The target is acyl carrier protein from Gammaproteobacteria.

Target sequence: MIKANDLWSLMAQADIDVEASEANTEKTFSELGLDSLDVFNFFVEVDTEYGVVVADDEFEALNTLEKVAQRINQSSAA

Starting nanobody, numbered sequentially along the chain: QVQLVESGGGLVQAGGSLRLSCAASRRMDNILYMAWFRQAPGKEREFVAKIYWKRGSTTYGDSVKGRFTISRDKGKNTVYLQMDSLKPEDTAVYYCAALEFTEDGGRYGSNLYWGQGTQVTVSS

The predicted pose of the binder on its target:
Amino acid sequence: MIKANDLWSLMAQADIDVEASEANTEKTFSELGLDSLDVFNFFVEVDTEYGVVVADDEFEALNTLEKVAQRINQSSAA
Amino acid sequence: QVQLVESGGGLVQAGGSLRLSCAASRRMDNILYMAWFRQAPGKEREFVAKIYWKRGSTTYGDSVKGRFTISRDKGKNTVYLQMDSLKPEDTAVYYCAALEFTEDGGRYGSNLYWGQGTQVTVSS
Repeated sequence: MIKANDLWSLMAQADIDVEASEANTEKTFSELGLDSLDVFNFFVEVDTEYGVVVADDEFEALNTLEKVAQRINQSSAA
Repeated sequence: QVQLVESGGGLVQAGGSLRLSCAASRRMDNILYMAWFRQAPGKEREFVAKIYWKRGSTTYGDSVKGRFTISRDKGKNTVYLQMDSLKPEDTAVYYCAALEFTEDGGRYGSNLYWGQGTQVTVSS
């Protein structure tokens, strides 16, 4: 089971330059200043690391690290 | 369709250096990353290096870390691989890859392109 704060290393691997903090795991990607390329890069790395494919119609719903962590954990519970 | 064209391969003695280049046959406007892979005879294709286009973050395979350097020229849609301290184990066909971001009517996707490969042979 992963925590949202564990995903900062993937943010860095995805070419994303945002301050890693617990408070920032609750902010939306838009609030963090990410554009659509940044978000797509992040989900590429999520697929690479956890095998979780996030479709583009999920991007608005999965718009914080907290929500992405929940999505990853739901996939491994299956 | 985009063609990726590799160049710079060849024969070199162990300890030597080579620089590979890979250029797109036409302009690609939304590159996510470009990457190098390699395949030695009897082995599966192996990841070598990746560079993200926007800010230039790089990732390297463990076997080449510290010896190879990936870089890019955004204006030419060209990726480079500087290979130093070459070993016979680096002998392989090296393939360039590019992932292009696509956005059409609010829907996002990507296209992955591969080059034909360039041979690198490192003799002892």

All structures and binding effects described here are computed, and none is measured.

## Trial 1: R55 and E103

Does R55N + E103Q reduce the binder's predicted affinity for the target? Yes, affinity seems to decrease. In the starting design, CDR2's R55 hydrogen-bonds to target D15 and forms a salt bridge with target D38, while CDR3's E103 only grazes target S36. The variant has no reliable pose, but losing a positive charge beside acidic residues is a plausible cause.

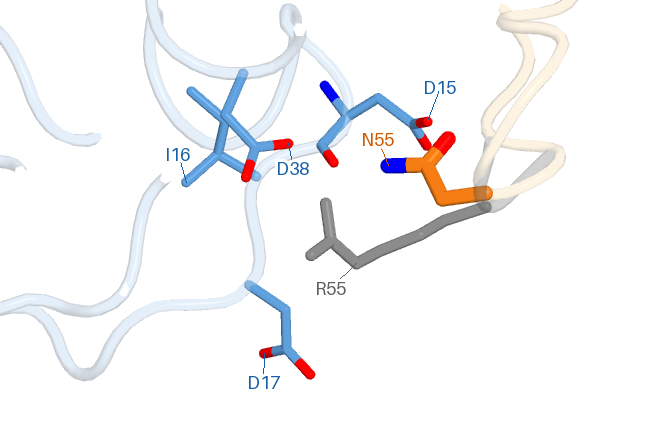
R55N near target D15 and D38, laid onto the earlier pose, with the old side chain gray, the new one orange and target residues blue. These views use one predicted model apiece and draw its polar contacts as dashes; only those that persist from model to model count as bonds in the text.

## Trial 2: L32 and Y52

Is L32F + Y52W a predicted gain, loss or wash? A large loss. CDR1's L32 rests on target L37 and F40. CDR2's Y52 lies against target A14, D15, N41 and E45, hydrogen-bonding to E45. Both replacements are bulkier and tryptophan lacks the hydroxyl, so crowding or a lost bond may be responsible, though the new pose is uncertain.

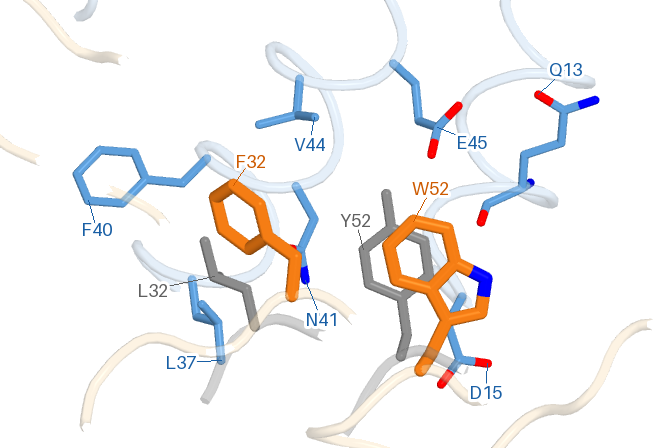
Y52W + L32F with target D15, L37, F40 and E45.

## Trial 3: L32, Y108 and G109

Is predicted binding preserved, improved or reduced following L32N + Y108V + G109S? Preserved, and the starting design remains the running best. N32 gives up target L37 but keeps F40 and hydrogen-bonds to N41. In CDR3, the smaller V108 stops touching target S36 but retains F40, F59 and a backbone bond to D56. S109 makes no lasting contact, while binder E103 gains a hydrogen bond to S36. New polar contacts may offset the lost packing.

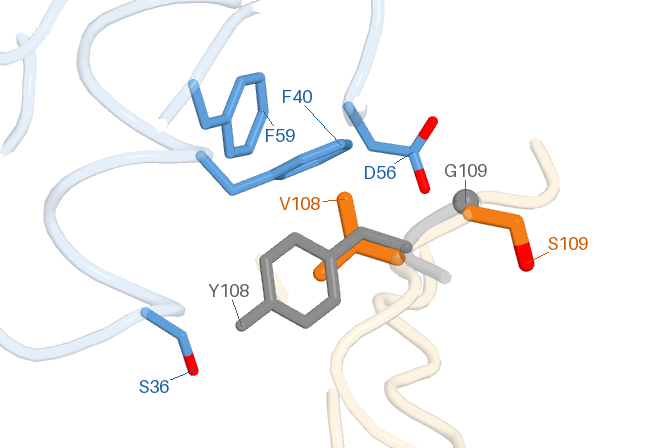
Y108V + G109S with target S36, F40, D56 and F59.

## Trial 4: L99 and R107

Does L99A + R107F damage binding in the model? It does; predicted binding suffers. These CDR3 residues only brush the target, L99 at V44 and R107 at D56, and the variant cannot be placed with confidence. Such faint contacts do not explain the loss.

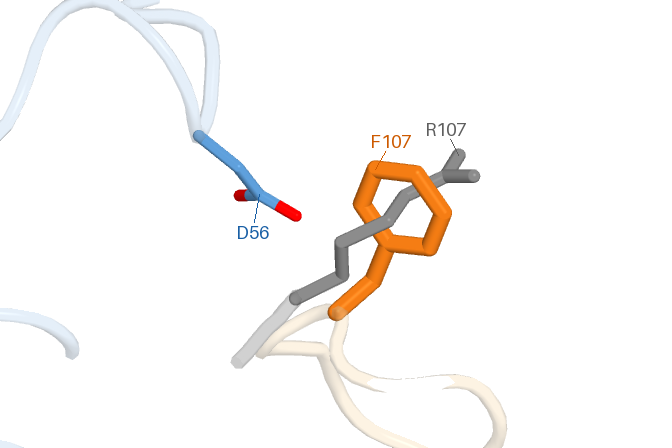
R107F beside target D56.

## Trial 5: L32 and Y52

Is L32G + Y52L expected to help or harm binding? It harms it greatly, leaving no dependable pose. Glycine removes the side chain that meets target L37 and F40, and leucine cannot supply tyrosine's hydrogen bond to target E45. Going smaller at these positions fares as poorly as going larger, suggesting that shape or chemistry matters beyond size.

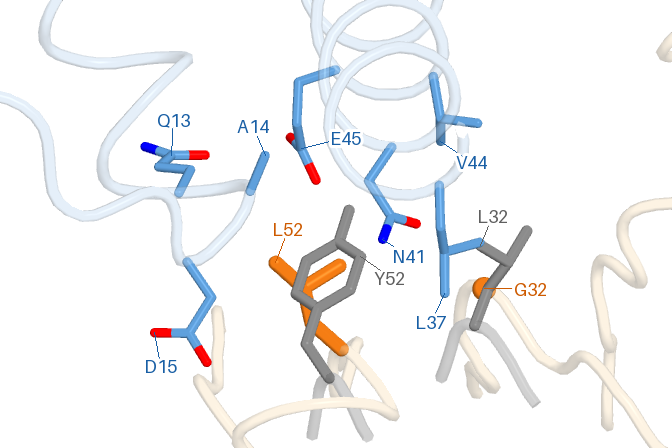
Y52L + L32G with target D15, L37, N41 and E45.

## Trial 6: L32, Y52 and S57

Does L32H + Y52A + S57K lower predicted affinity? Yes, it seems to fall sharply, and the pose is unresolved. Alanine strips away Y52's ring and hydroxyl, histidine puts a polar ring where leucine meets hydrophobic target residues, and lysine replaces a CDR2 serine hydrogen-bonded to target D15. Any of these could contribute.

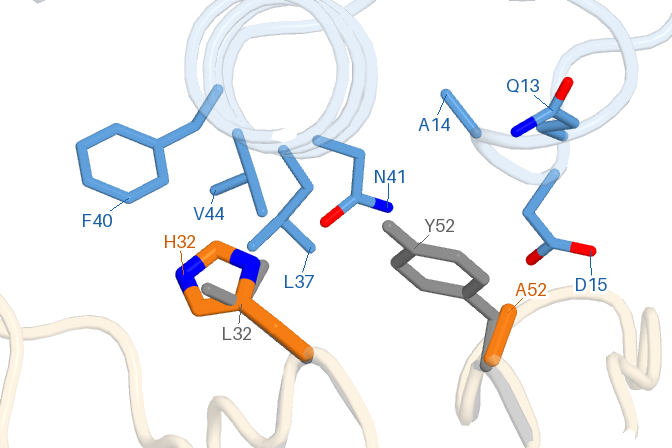
Y52A + L32H laid onto the earlier pose, near target D15, L37, F40 and N41.

## Trial 7: L32, G56 and F101

For L32I + G56I + F101P, is the prediction a gain, a loss or a wash? A large loss, with no trustworthy pose. CDR2's G56 makes a backbone hydrogen bond to target D15, and CDR3's F101 covers target S36, L37 and F40. Isoleucine and proline restrict the backbone and may distort these loops. Even the mild change at 32 cannot be cleared of blame.

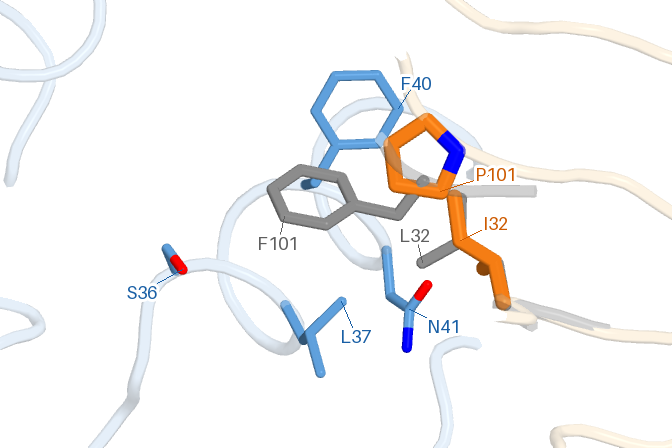
L32I + F101P laid onto the earlier pose, beside target S36, L37 and F40.

## Trial 8: Y33, Y52 and S57

Does Y33F + Y52R + S57G preserve, improve or reduce modelled binding? It reduces it, and the placement is uncertain. CDR1's Y33 hardly reaches target V44, whereas Y52 and S57 hydrogen-bond to E45 and D15. Arginine might seem suited to that acidic pair, but perhaps cannot reproduce tyrosine's flat fit. Glycine also removes the serine hydroxyl.

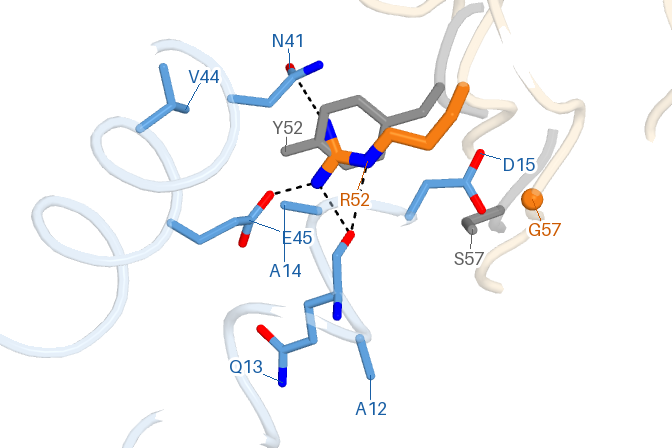
Y52R + S57G with target A14, D15, N41 and E45.

## Trial 9: K54, F101 and Y108

Is K54N + F101Y + Y108L predicted to damage binding? It is; binding suffers, and no clear pose emerges. CDR2's K54 forms salt bridges with target D35 and D38, which neutral asparagine cannot do. That is a likely cost, although the added hydroxyl at 101 and the lost ring at 108 also alter side chains that meet target F40.

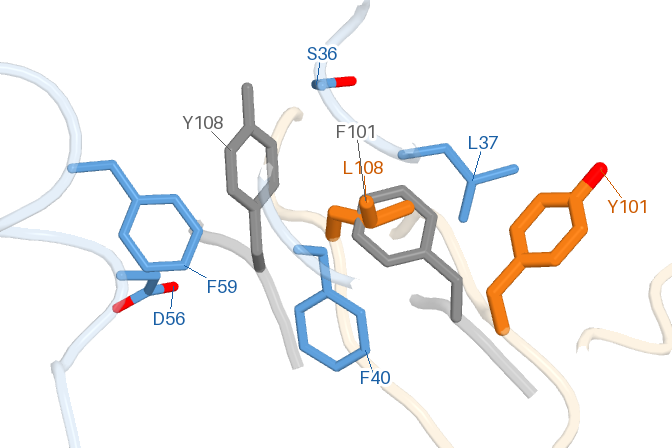
Y108L + F101Y with target S36, L37, F40 and F59.

## Trial 10: L32, K54 and F101

Does L32A + K54R + F101H help or harm predicted binding? It helps greatly, and this becomes the running best. R54 keeps the salt bridges to target D35 and D38 and adds packing against L37, while the small A32 leaves L37 but still touches F40. H101 holds L37 and F40 but lets go of S36. Binder L99 now meets F40, and Y108 loses its backbone bond to D56. Arginine may fit this acidic and hydrophobic patch better than lysine, but the credit belongs to the whole set.

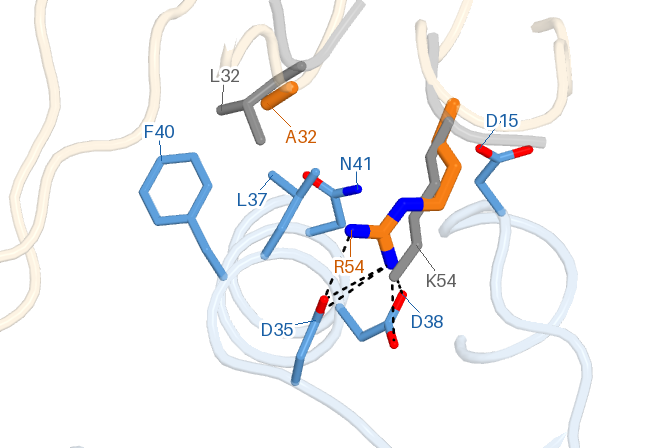
K54R + L32A with target D35, L37, D38 and F40.

## Trial 11: Y52 and G56

Does Y52H + G56S reduce computed affinity relative to the new running best? Yes, it seems to drop steeply, with no settled pose. Histidine is aromatic but shorter than tyrosine and may not reach target E45. Serine could also disturb a backbone shape that lets G56 bond to target D15.

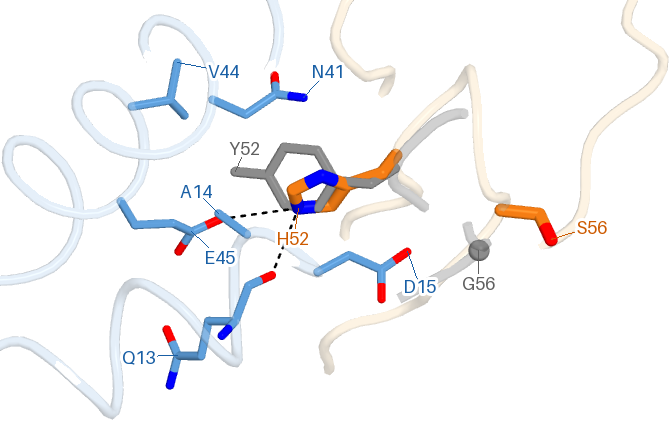
Y52H + G56S with target A14, D15, N41 and E45.

## Trial 12: L99, H101 and G109

Does L99D + H101F + G109S compute as a gain, loss or wash? A loss, although the contacts change little. D99 still touches target F40, the restored F101 regains S36 alongside L37 and F40, and S109 only skims D56. A negative charge against a hydrophobic ring, on an already acidic target, may be costly. The result does not isolate histidine's value at 101.

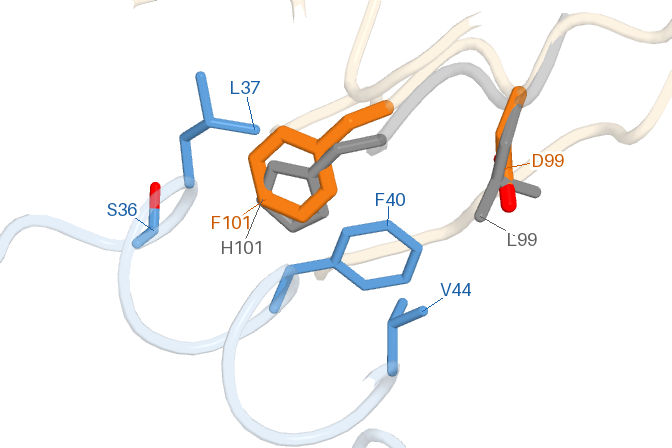
H101F + L99D with target S36, L37, F40 and V44.

## Trial 13: Y52 and Y108

After Y52I + Y108F, is expected binding preserved, improved or reduced? Greatly reduced, with the pose in doubt. Y108 sits against target S36, V39, F40 and F59, and phenylalanine keeps its ring. Isoleucine discards both the ring and the E45 hydrogen bond at 52, making it the likelier cause.

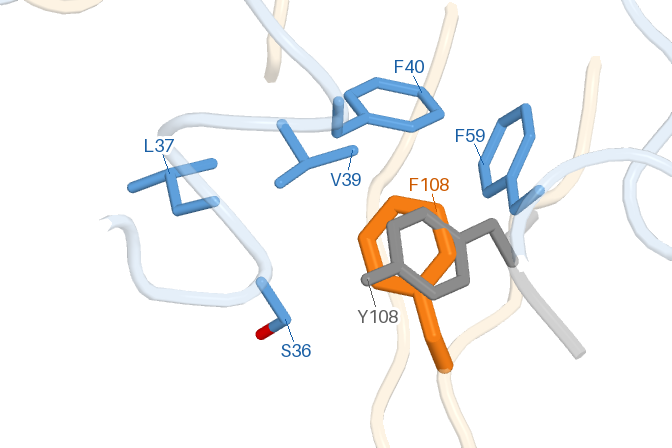
Y108F with target S36, V39, F40 and F59.

## Trial 14: S57 and G105

Does S57Y + G105S damage modelled binding? It doesn't; predicted binding improves, and both changes enter the running best. Y57 gives up serine's side-chain hydrogen bond to target D15 but keeps the backbone bond and packing, and its ring extends onto helical A12 and Q13. CDR3 position 105 has no persistent contact before or after. The broader packing probably helps, though an indirect effect of S105 is possible.

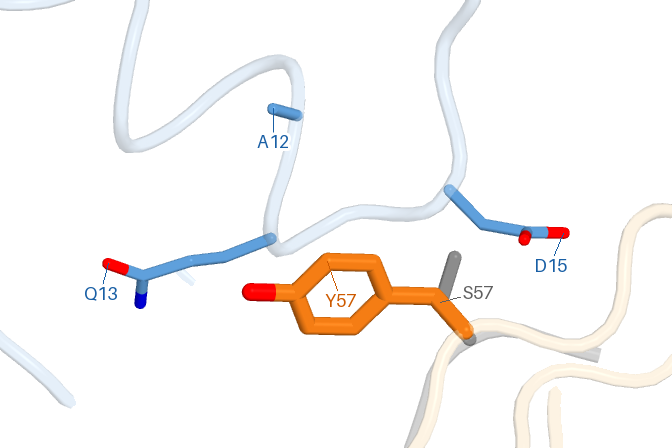
S57Y with target A12, Q13 and D15.

## Trial 15: K50 and S110

Is K50T + S110G predicted to help or harm binding? It harms it severely, and the variant has no convincing pose. CDR2's K50 forms a salt bridge with target E45, which short, neutral threonine cannot replace. Glycine also removes the CDR3 side chain that rests on target F40 and may loosen the loop.

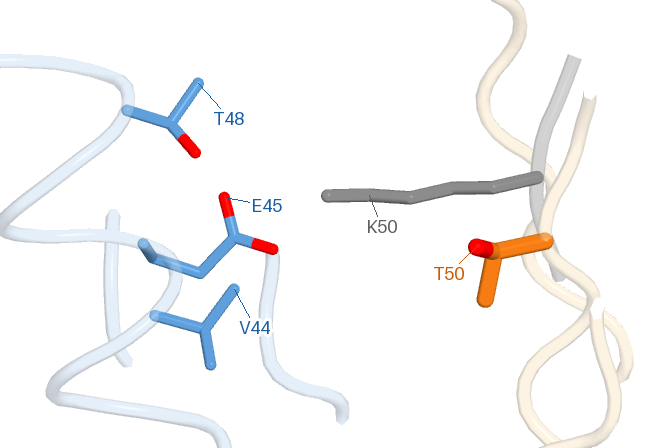
K50T with target V44, E45 and T48.

## Trial 16: R54, R107 and Y108

Does R54M + R107T + Y108F weaken predicted affinity? Yes, it seems to decrease greatly, and the pose is unreliable. In the running best, R54 pairs with target D35 and D38, R107 pairs with E60, and Y108 lies on V39 and F59. Methionine and threonine eliminate those salt bridges, which probably matters more than the hydroxyl lost at 108.

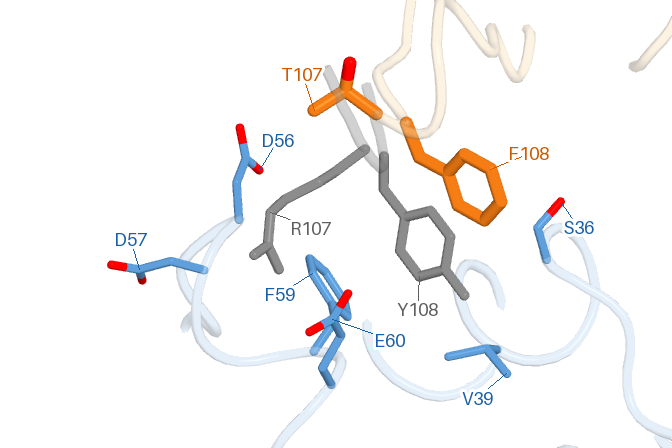
Y108F + R107T laid onto the earlier pose, near target V39, D56, F59 and E60.

## Trial 17: Y108, N111 and L112

Is Y108N + N111D + L112Y a predicted gain, loss or wash? A gain, and it becomes the running best. Position 108 gives up target V39 and F59, and none of the new CDR3 residues contacts the target steadily. Binder H101, however, leaves L37, touches S36 and gains a hydrogen bond to D56. The loop may settle differently, but the contacts do not show which change is responsible.

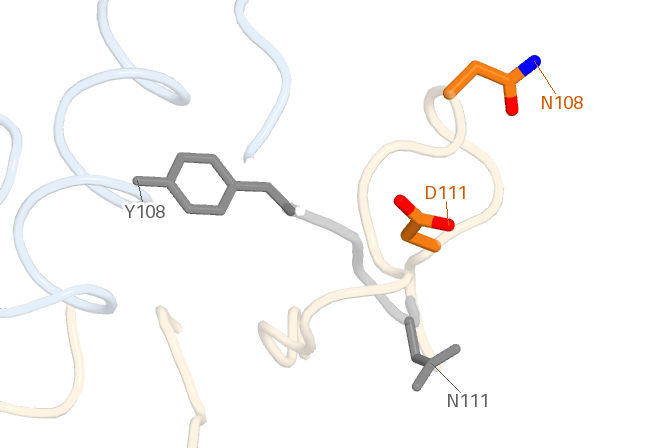
Y108N + N111D, with the old binder laid onto the new pose and no target residue close enough to draw.

## The best design and what the target wants

The best design overall carries L32A + K54R + S57Y + F101H + G105S + Y108N + N111D + L112Y. Its predicted binding is far better than the starting design's, and its interface is modelled with confidence.

Final sequence: QVQLVESGGGLVQAGGSLRLSCAASRRMDNIAYMAWFRQAPGKEREFVAKIYWRRGYTTYGDSVKGRFTISRDKGKNTVYLQMDSLKPEDTAVYYCAALEHTEDSGRNGSDYYWGQGTQVTVSS

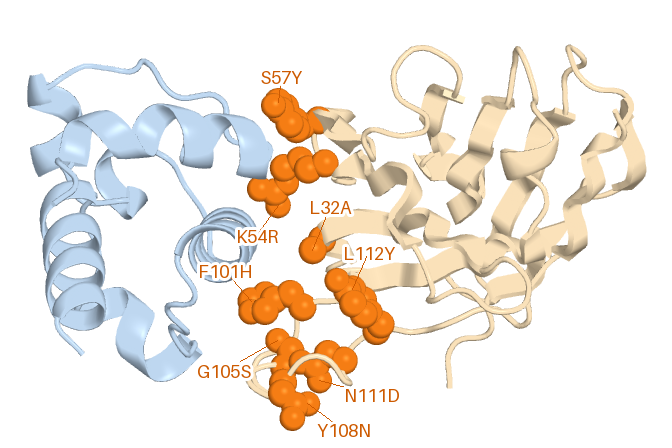
The final complex, with the target pale blue, the binder pale orange and side chains that differ from the start as orange spheres.

The predictions favor a positively charged CDR2 facing the target's acidic residues: K50 for E45, R54 for D35 and D38, and R55 for D38. They favor tyrosine at binder position 52, packing between target D15 and E45 and hydrogen-bonding to the latter. Binder residues 55 to 57 hold D15 through backbone bonds, with glycine at 56 and a tyrosine at 57 that also covers A12 and Q13.

Around target F40, the favored arrangement is a small A32, a hydrophobic L99 and H101, whose polar ring also bonds to target D56. An aromatic residue at binder position 108 appears dispensable.

The predictions argue against neutralizing CDR2's positive charges, replacing Y52 or G56, or putting an acid at 99 or proline at 101. Every trial combines changes, so these preferences are inferred from patterns, with the most repeated support for keeping Y52.